# Editing an antibody Fv against a Bacteroidales phage head closure protein

Target, the head closure protein or possibly one domain of it: MRAGQLNEHIVFQELITTISETGAQRREYQDVLSIKAKRKKITTAIGDGEEAKEAFIGNTVIFQCRKYPEINEDMRIRWQGRTYGITLLDYQREDNTYIITCSKINK

Starting Fv: VH: QVQLVQSGAEVKKPGASVKVSCKASGYTFTRSTMHWVRQAPGQGLEWMGETFPGTGSTTYNEKFKGKATMTRDTSTSTAYMELSSLRSEDTAVYYCTITLPFTTELKYWGQGTLVTVSS VL: DIVMTQTPLSLSVTPGQPASISCRSSQSLLNEFDENELEWYLQKPGQSPKLLIYKVSDRESGVPDRFSGSGSGTDFTLKISRVEAEDVGVYYCFQNSYPTKTFGQGTKLEIK

In silico complex, binder last:
Amino acid sequence: MRAGQLNEHIVFQELITTISETGAQRREYQDVLSIKAKRKKITTAIGDGEEAKEAFIGNTVIFQCRKYPEINEDMRIRWQGRTYGITLLDYQREDNTYIITCSKINK
Amino acid sequence: QVQLVQSGAEVKKPGASVKVSCKASGYTFTRSTMHWVRQAPGQGLEWMGETFPGTGSTTYNEKFKGKATMTRDTSTSTAYMELSSLRSEDTAVYYCTITLPFTTELKYWGQGTLVTVSS
Amino acid sequence: DIVMTQTPLSLSVTPGQPASISCRSSQSLLNEFDENELEWYLQKPGQSPKLLIYKVSDRESGVPDRFSGSGSGTDFTLKISRVEAEDVGVYYCFQNSYPTKTFGQGTKLEIK
């Protein structure tokens, strides 16, 4: 077990198109699946070479989860009542995981 | 009602190639990873590789790189595994099998395709 | 590549008696999420393999409760509390924790 990682459950969402009774299309993100993830600490270099800090920087969150081929950059992540868009999906072959860089979606 | 139906048995000469098909039904083909598993006569199971049909992305067991080519046709919901430069040691039953989305277990299996390579 | 080693390779059991099959991996299967992606399959004579157990201990739908799995890290066990004639076949452990997936050699179960 590796120290310093934050255990989380994250919910992937995908865009679902539904048709109303009047024939109008609605496109909404809906929850697909909850999986285990680790929240990664964000390392910053603030002007004077400070060490890595646990920080929420620019509405960015980084998760690590097991690789599943279904995961793609068009999905969103719901975590702690907030919704995040995926900006980078980086495969780590050594341990068969994704490192997912996410940006909070305001609204 | 998930079904994986494989092409029939093949007899080939050394040096030839063979293309085994696996036709899928009863699920969304593009969202479930297709795996290929080999079983030589009297031997155990051997994982050969996987293809995600949504993108065509393929991961091979290193042992089969250059021997096997895994492809798919999403319009027919069919996966393919081609073996080149056949040798007698390629004689085996070849299975297709799938995982469901966000799972790792090989839940549904084809019936197997016997490929016999004889001079 | 991860080597999966099963013991015994062959097992002859009187009906109604228990059976136990060991599977050892060359590296830990435990991931950063406290999960072991280890599965057990049964291949009955003349048939395709069938899933019995996934995630070490979860029974697949339709698998009798006399089958149980346990273990963590590198050591895993499949137990059959009372062997029945329909249990004859070859049992395989399988790891899916690493990019290259591997089966154990198989354990042939027979009725004596």

The starting site centred on the target's Lys67–Ile71 loop and nearby strands. CDR-H3 lay against Val32, Leu33, Tyr68 and Glu70, while the light chain faced a basic stretch including Lys36, Lys38, Arg66 and Arg93. Binder residues are labelled VH or VL and numbered sequentially along each chain; all others belong to the target. Each trial edited the parent, the best design up to that point.

All structures were computed, and every binding change reflects a prediction model's assessment of the interface, not a measurement.

## Trial 1: VH Phe102Leu

In the VH Phe102Leu variant, predicted recognition of the target was poorer than in the parent. The CDR-H3 phenylalanine had packed against Val32, Leu33, Tyr68, Glu70 and Ile71. Leucine kept the backbone hydrogen bond to Glu70 and reached Ile35, but stopped packing on Val32, Glu70 and Ile71. The smaller side chain probably covered this largely hydrophobic patch less well than a flat ring.

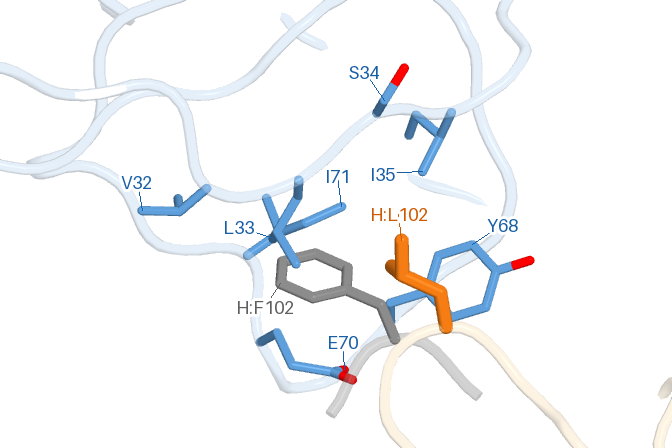
VH Phe102Leu beside Val32, Leu33, Tyr68 and Glu70, with the old side chain gray, the new one orange and target residues blue. Here and below, any dashes link polar atoms that lie close in one sampled model; a bond that most other predictions lack is treated as absent in the text.

## Trial 2: VH Phe102Leu and VL Pro99Tyr

Next to the parent, the variant with VH Phe102Leu and VL Pro99Tyr was predicted to bind worse. The leucine behaved as before. In CDR-L3, tyrosine kept proline's contact with Arg93 and exchanged Asn96 for Tyr91, which apparently did not make up for losing the VH ring.

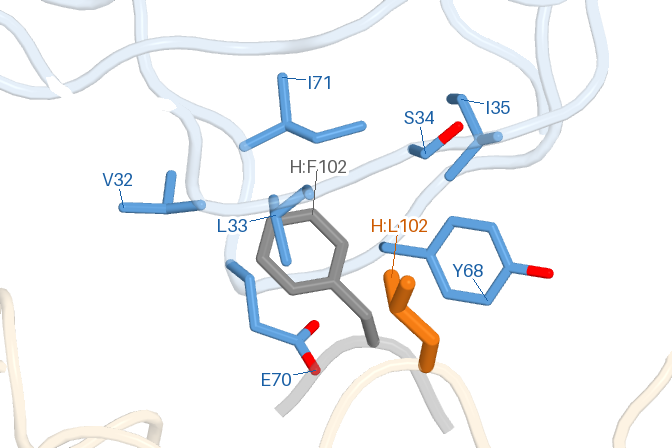
VH Phe102Leu among Leu33, Ile35, Tyr68 and Glu70.

## Trial 3: VH Arg31Gly, VH Leu100Asp and VL Asp34Tyr

With VH Arg31Gly, VH Leu100Asp and VL Asp34Tyr, predicted affinity was far lower than the parent's. VH Arg31 had formed a salt bridge with Glu14, while VH Leu100 only grazed Glu70 and VL Asp34 grazed Lys36. The variant could not be placed reliably. Removing the salt bridge and putting a carboxylate near Glu70 were both plausible causes.

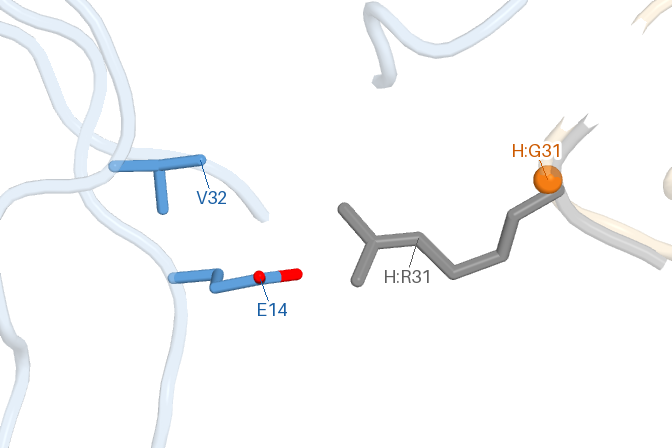
VH Arg31Gly near Glu14 and Val32, with the variant laid onto the parent's pose.

## Trial 4: VL Glu35Lys and VL Pro99Ser

The prediction for VL Glu35Lys with VL Pro99Ser was that binding went up. The serine still packed on Arg93 and added a hydrogen bond to its backbone, which proline's side chain cannot donate. The CDR-L1 glutamate had rested on Lys36, but the lysine found no stable partner, and VL Phe33 also let go of Lys36. The new hydrogen bond may have helped, though neither edit was tested alone. This variant became the parent.

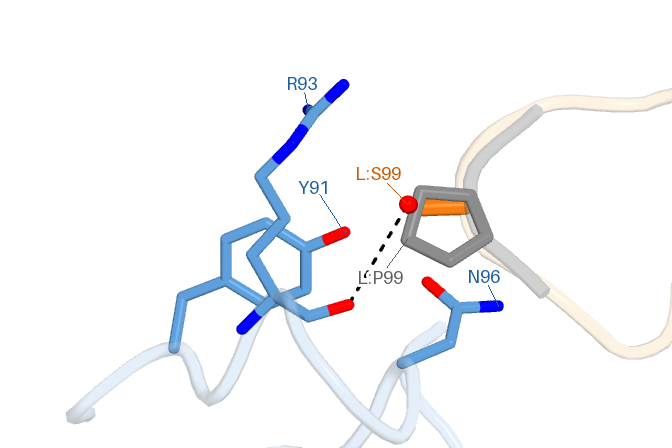
VL Pro99Ser beside Tyr91, Arg93 and Asn96.

## Trial 5: VH Phe102Thr and VL Phe33Gln

In predicted binding, the variant with VH Phe102Thr and VL Phe33Gln was severely impaired. The VH ring had covered its hydrophobic patch, now including Met75, and the CDR-L1 ring had lain on Ala37, Lys38, Gln64, Cys65 and Thr97. With both replaced by polar groups, no dependable pose emerged, probably because too much packing surface had gone.

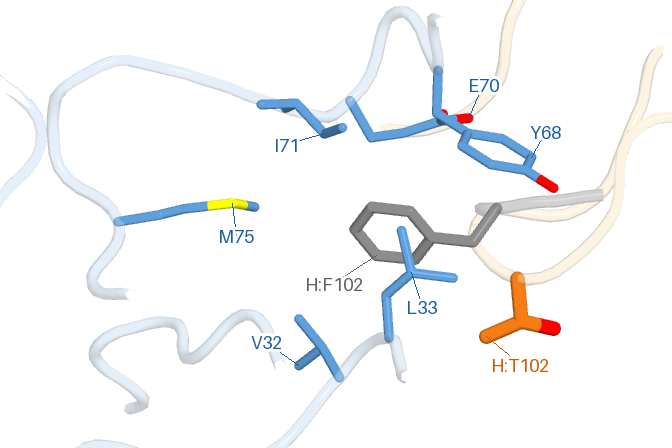
VH Phe102Thr near Val32, Leu33, Tyr68 and Met75, with the variant laid onto the parent's pose.

## Trial 6: VH Phe102Lys

The VH Phe102Lys variant was expected to be a much weaker binder than the parent. This edit alone left the complex without a credible pose. Although Glu70 offered an opposite charge nearby, a flexible, charged chain was presumably a poor substitute for a ring against Val32, Leu33 and Tyr68.

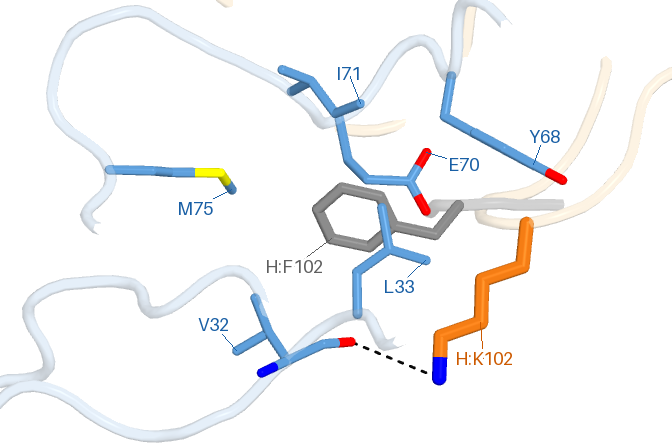
VH Phe102Lys with Val32, Leu33, Tyr68 and Glu70.

## Trial 7: VH Pro101Glu and VL Lys101Arg

With VH Pro101Glu and VL Lys101Arg, modelled recognition was far poorer than in the parent. The proline had lightly touched Glu70, and the lysine had sat close to the like-charged Arg66. The variant's position was uncertain, but glutamate may have repelled Glu70, while arginine kept a positive charge where Arg66 was already close.

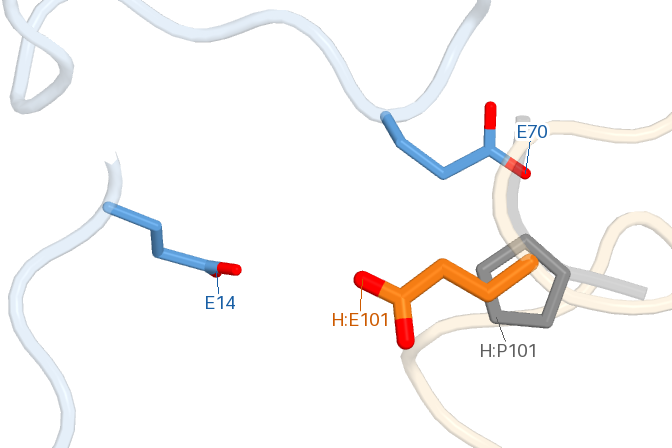
VH Pro101Glu near Glu14 and Glu70, with the variant laid onto the parent's pose.

## Trial 8: VH Thr104Met

Compared with the parent, VH Thr104Met was predicted to bind about equally well. Threonine had only brushed Arg66 and Tyr68, whereas the longer methionine packed on both, and VL Phe33 also met Arg66. The contacts did not explain why this brought no gain. The edit was not kept.

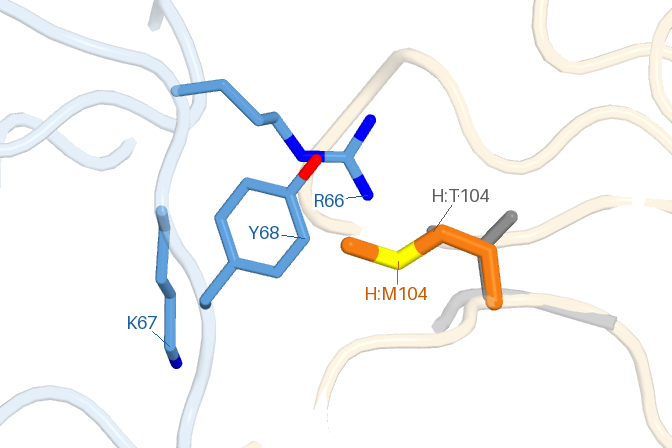
VH Thr104Met beside Arg66, Lys67 and Tyr68.

## Trial 9: VH Gly54Lys

For VH Gly54Lys, predicted affinity was higher than the parent's. The CDR-H2 glycine had made no lasting contact, but lysine reached Glu14 and formed a salt bridge. VH Glu50 also paired with Lys67 and joined VH Thr33 against Pro69, so the gain may have come from both the added charge and better seating on the target loop. This variant became the parent.

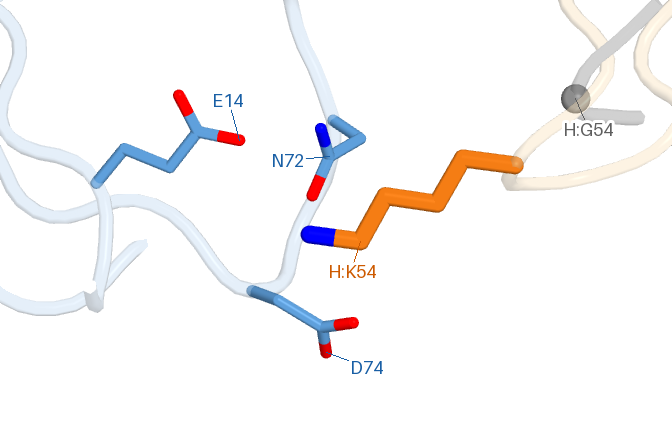
VH Gly54Lys with Glu14, Asn72 and Asp74.

## Trial 10: VL Phe33Leu and VL Ser99Trp

For VL Phe33Leu with VL Ser99Trp, computed binding was down. Leucine kept Lys38, Gln64 and Cys65 and picked up Ala37, but lost Arg66 and Thr97. Tryptophan still lay on Arg93, without serine's hydrogen bond or its contact with Asn96. VH Thr33 and VH Glu50 also lost links to the Lys67–Glu70 segment, suggesting that the disturbance spread across both chains.

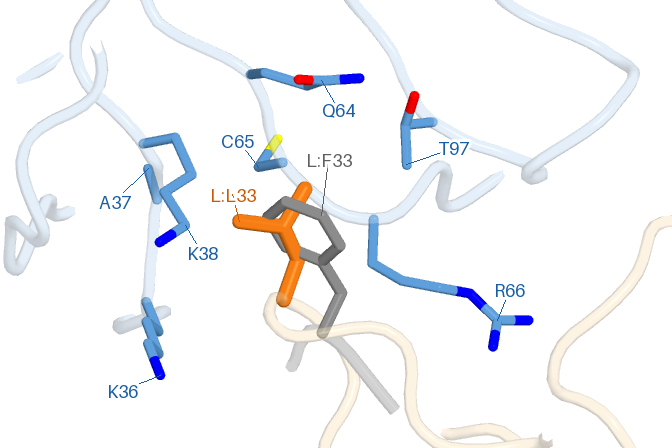
VL Phe33Leu among Lys38, Gln64, Cys65, Arg66 and Thr97.

## Trial 11: VH Phe52Pro, VH Pro101Leu and VL Ser97Val

Predicted binding was improved in the variant with VH Phe52Pro, VH Pro101Leu and VL Ser97Val. VH Pro52 kept the old ring's contact with Pro69 but left Glu70, where VH Leu101 now packed more fully than proline had. VL Val97 made a backbone hydrogen bond to Asn96, which serine had hardly touched.

VL Glu32 moved off Lys38 to form a salt bridge with Arg66 and a hydrogen bond with Tyr68, while VH Lys54 lost its bridge to Glu14. The rearrangement may have mattered more than any one side chain. All three edits passed into the new parent.

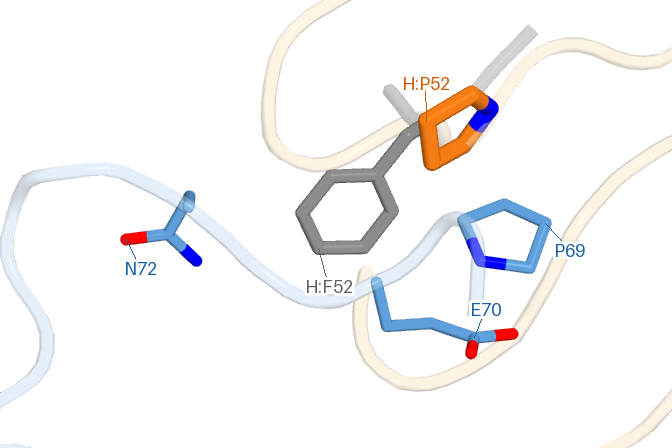
VH Phe52Pro beside Pro69, Glu70 and Asn72.

## Trial 12: VH Pro52Ser and VL Glu32Gly

The variant with VH Pro52Ser and VL Glu32Gly was modelled as a much weaker binder than the parent. Serine still packed on Pro69, but glycine gave up the links to Arg66 and Tyr68 and merely skimmed Lys38. VL Phe33 slid back toward Ala37, Lys38 and Gln64, and VH Phe102 lost its backbone hydrogen bond to Glu70. The missing carboxylate was the likelier cause, though it was not isolated.

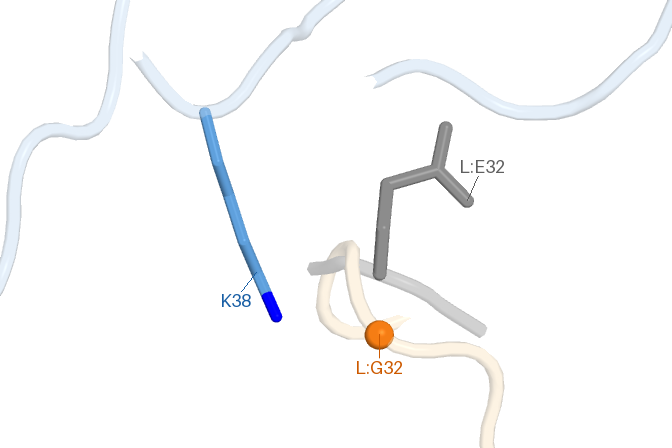
VL Glu32Gly near Lys38, with the parent laid onto the new pose.

## Trial 13: VH Phe102Asn and VL Asp34Leu

With VH Phe102Asn and VL Asp34Leu, expected recognition was far poorer than in the parent, and no trustworthy pose was found. The aspartate had packed on Ala3, so its loss may have contributed. However, a small amide replacing the VH ring matched the earlier results with threonine and lysine.

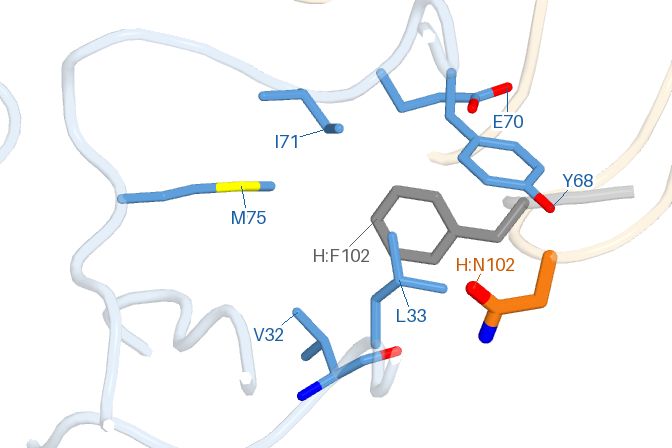
VH Phe102Asn near Val32, Leu33, Tyr68 and Glu70, with the variant laid onto the parent's pose.

## Trial 14: VH Glu50Val and VL Glu32Tyr

Next to the parent, VH Glu50Val with VL Glu32Tyr was predicted to bind far worse. Valine lost the salt bridge to Lys67 and the packing on Pro69. Tyrosine left Arg66 and Tyr68, hydrogen bonding to Gln5 and Gln64 instead. The pose shifted, breaking the hydrogen bonds from VH Thr59 to Lys67 and VH Tyr60 to Arg93. The two glutamates had probably helped hold the Fv in register on adjacent basic residues.

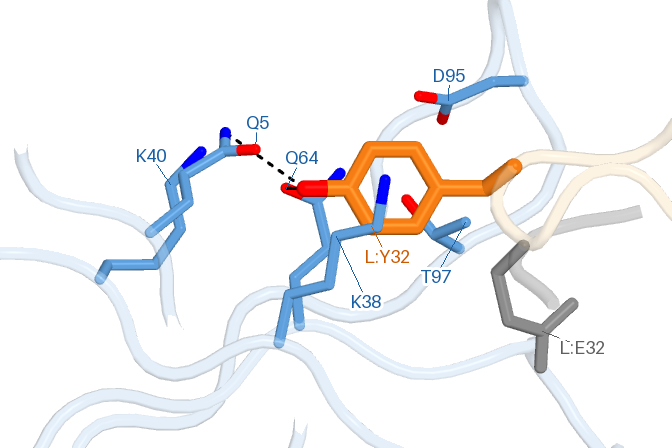
VL Glu32Tyr with Gln5, Lys38, Gln64 and Thr97, with the parent laid onto the new pose.

## Trial 15: VH Phe102Tyr and VL Phe33Leu

With VH Phe102Tyr and VL Phe33Leu, predicted affinity was lower than the parent's. Tyrosine kept the ring's packing partners but not the backbone hydrogen bond to Glu70. VL Phe33 had packed on Ile35 and Lys36, whereas leucine just grazed Lys36. Either loss could have outweighed the return of the salt bridge between VH Lys54 and Glu14.

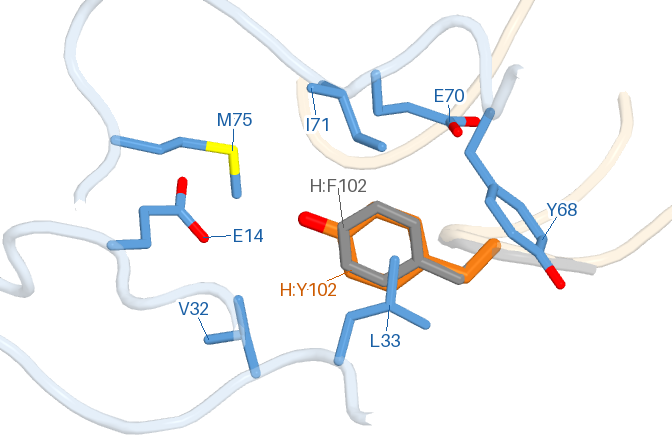
VH Phe102Tyr among Val32, Leu33, Tyr68 and Glu70.

## The final design and what the target wants

The best design came from trial 11 and was predicted to bind far better than the start, with a confidently modelled interface. It carried VH Phe52Pro, Gly54Lys and Pro101Leu, and VL Glu35Lys, Ser97Val and Pro99Ser.

Final Fv: VH: QVQLVQSGAEVKKPGASVKVSCKASGYTFTRSTMHWVRQAPGQGLEWMGETPPKTGSTTYNEKFKGKATMTRDTSTSTAYMELSSLRSEDTAVYYCTITLLFTTELKYWGQGTLVTVSS VL: DIVMTQTPLSLSVTPGQPASISCRSSQSLLNEFDKNELEWYLQKPGQSPKLLIYKVSDRESGVPDRFSGSGSGTDFTLKISRVEAEDVGVYYCFQNVYSTKTFGQGTKLEIK

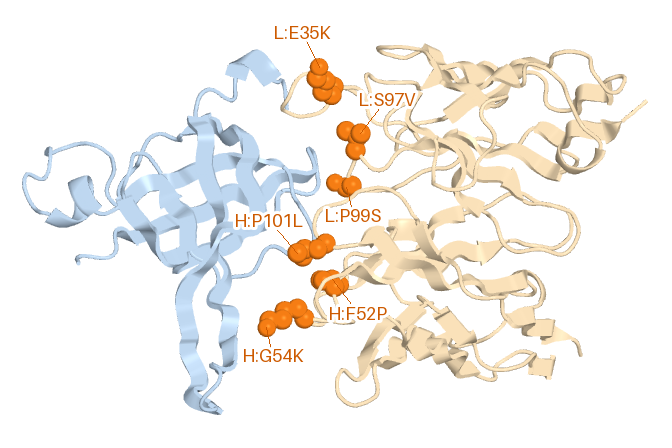
The final complex, with the target pale blue, the binder pale orange and side chains that differ from the start as orange spheres.

The predictions favored phenylalanine at VH 102 against Val32, Leu33 and Tyr68, with its backbone bonded to Glu70. Around that core, they favored glutamates at VL 32 and VH 50 facing Arg66 and Lys67, and positive side chains at VH 31 and VH 54 toward Glu14, although only the VH Arg31 bridge remained in the final pose. Leucine at VH 101, phenylalanine at VL 33 and a small hydrogen bond donor at VL 99 completed the preferred surface.

They disfavored smaller or polar residues at VH 102, acids at VH 100 or VH 101 near Glu70, bulky rings at VL 99 and removal of the paired glutamates. Apart from VH 102 and VH 54, these preferences were inferred from combined edits and were less certain.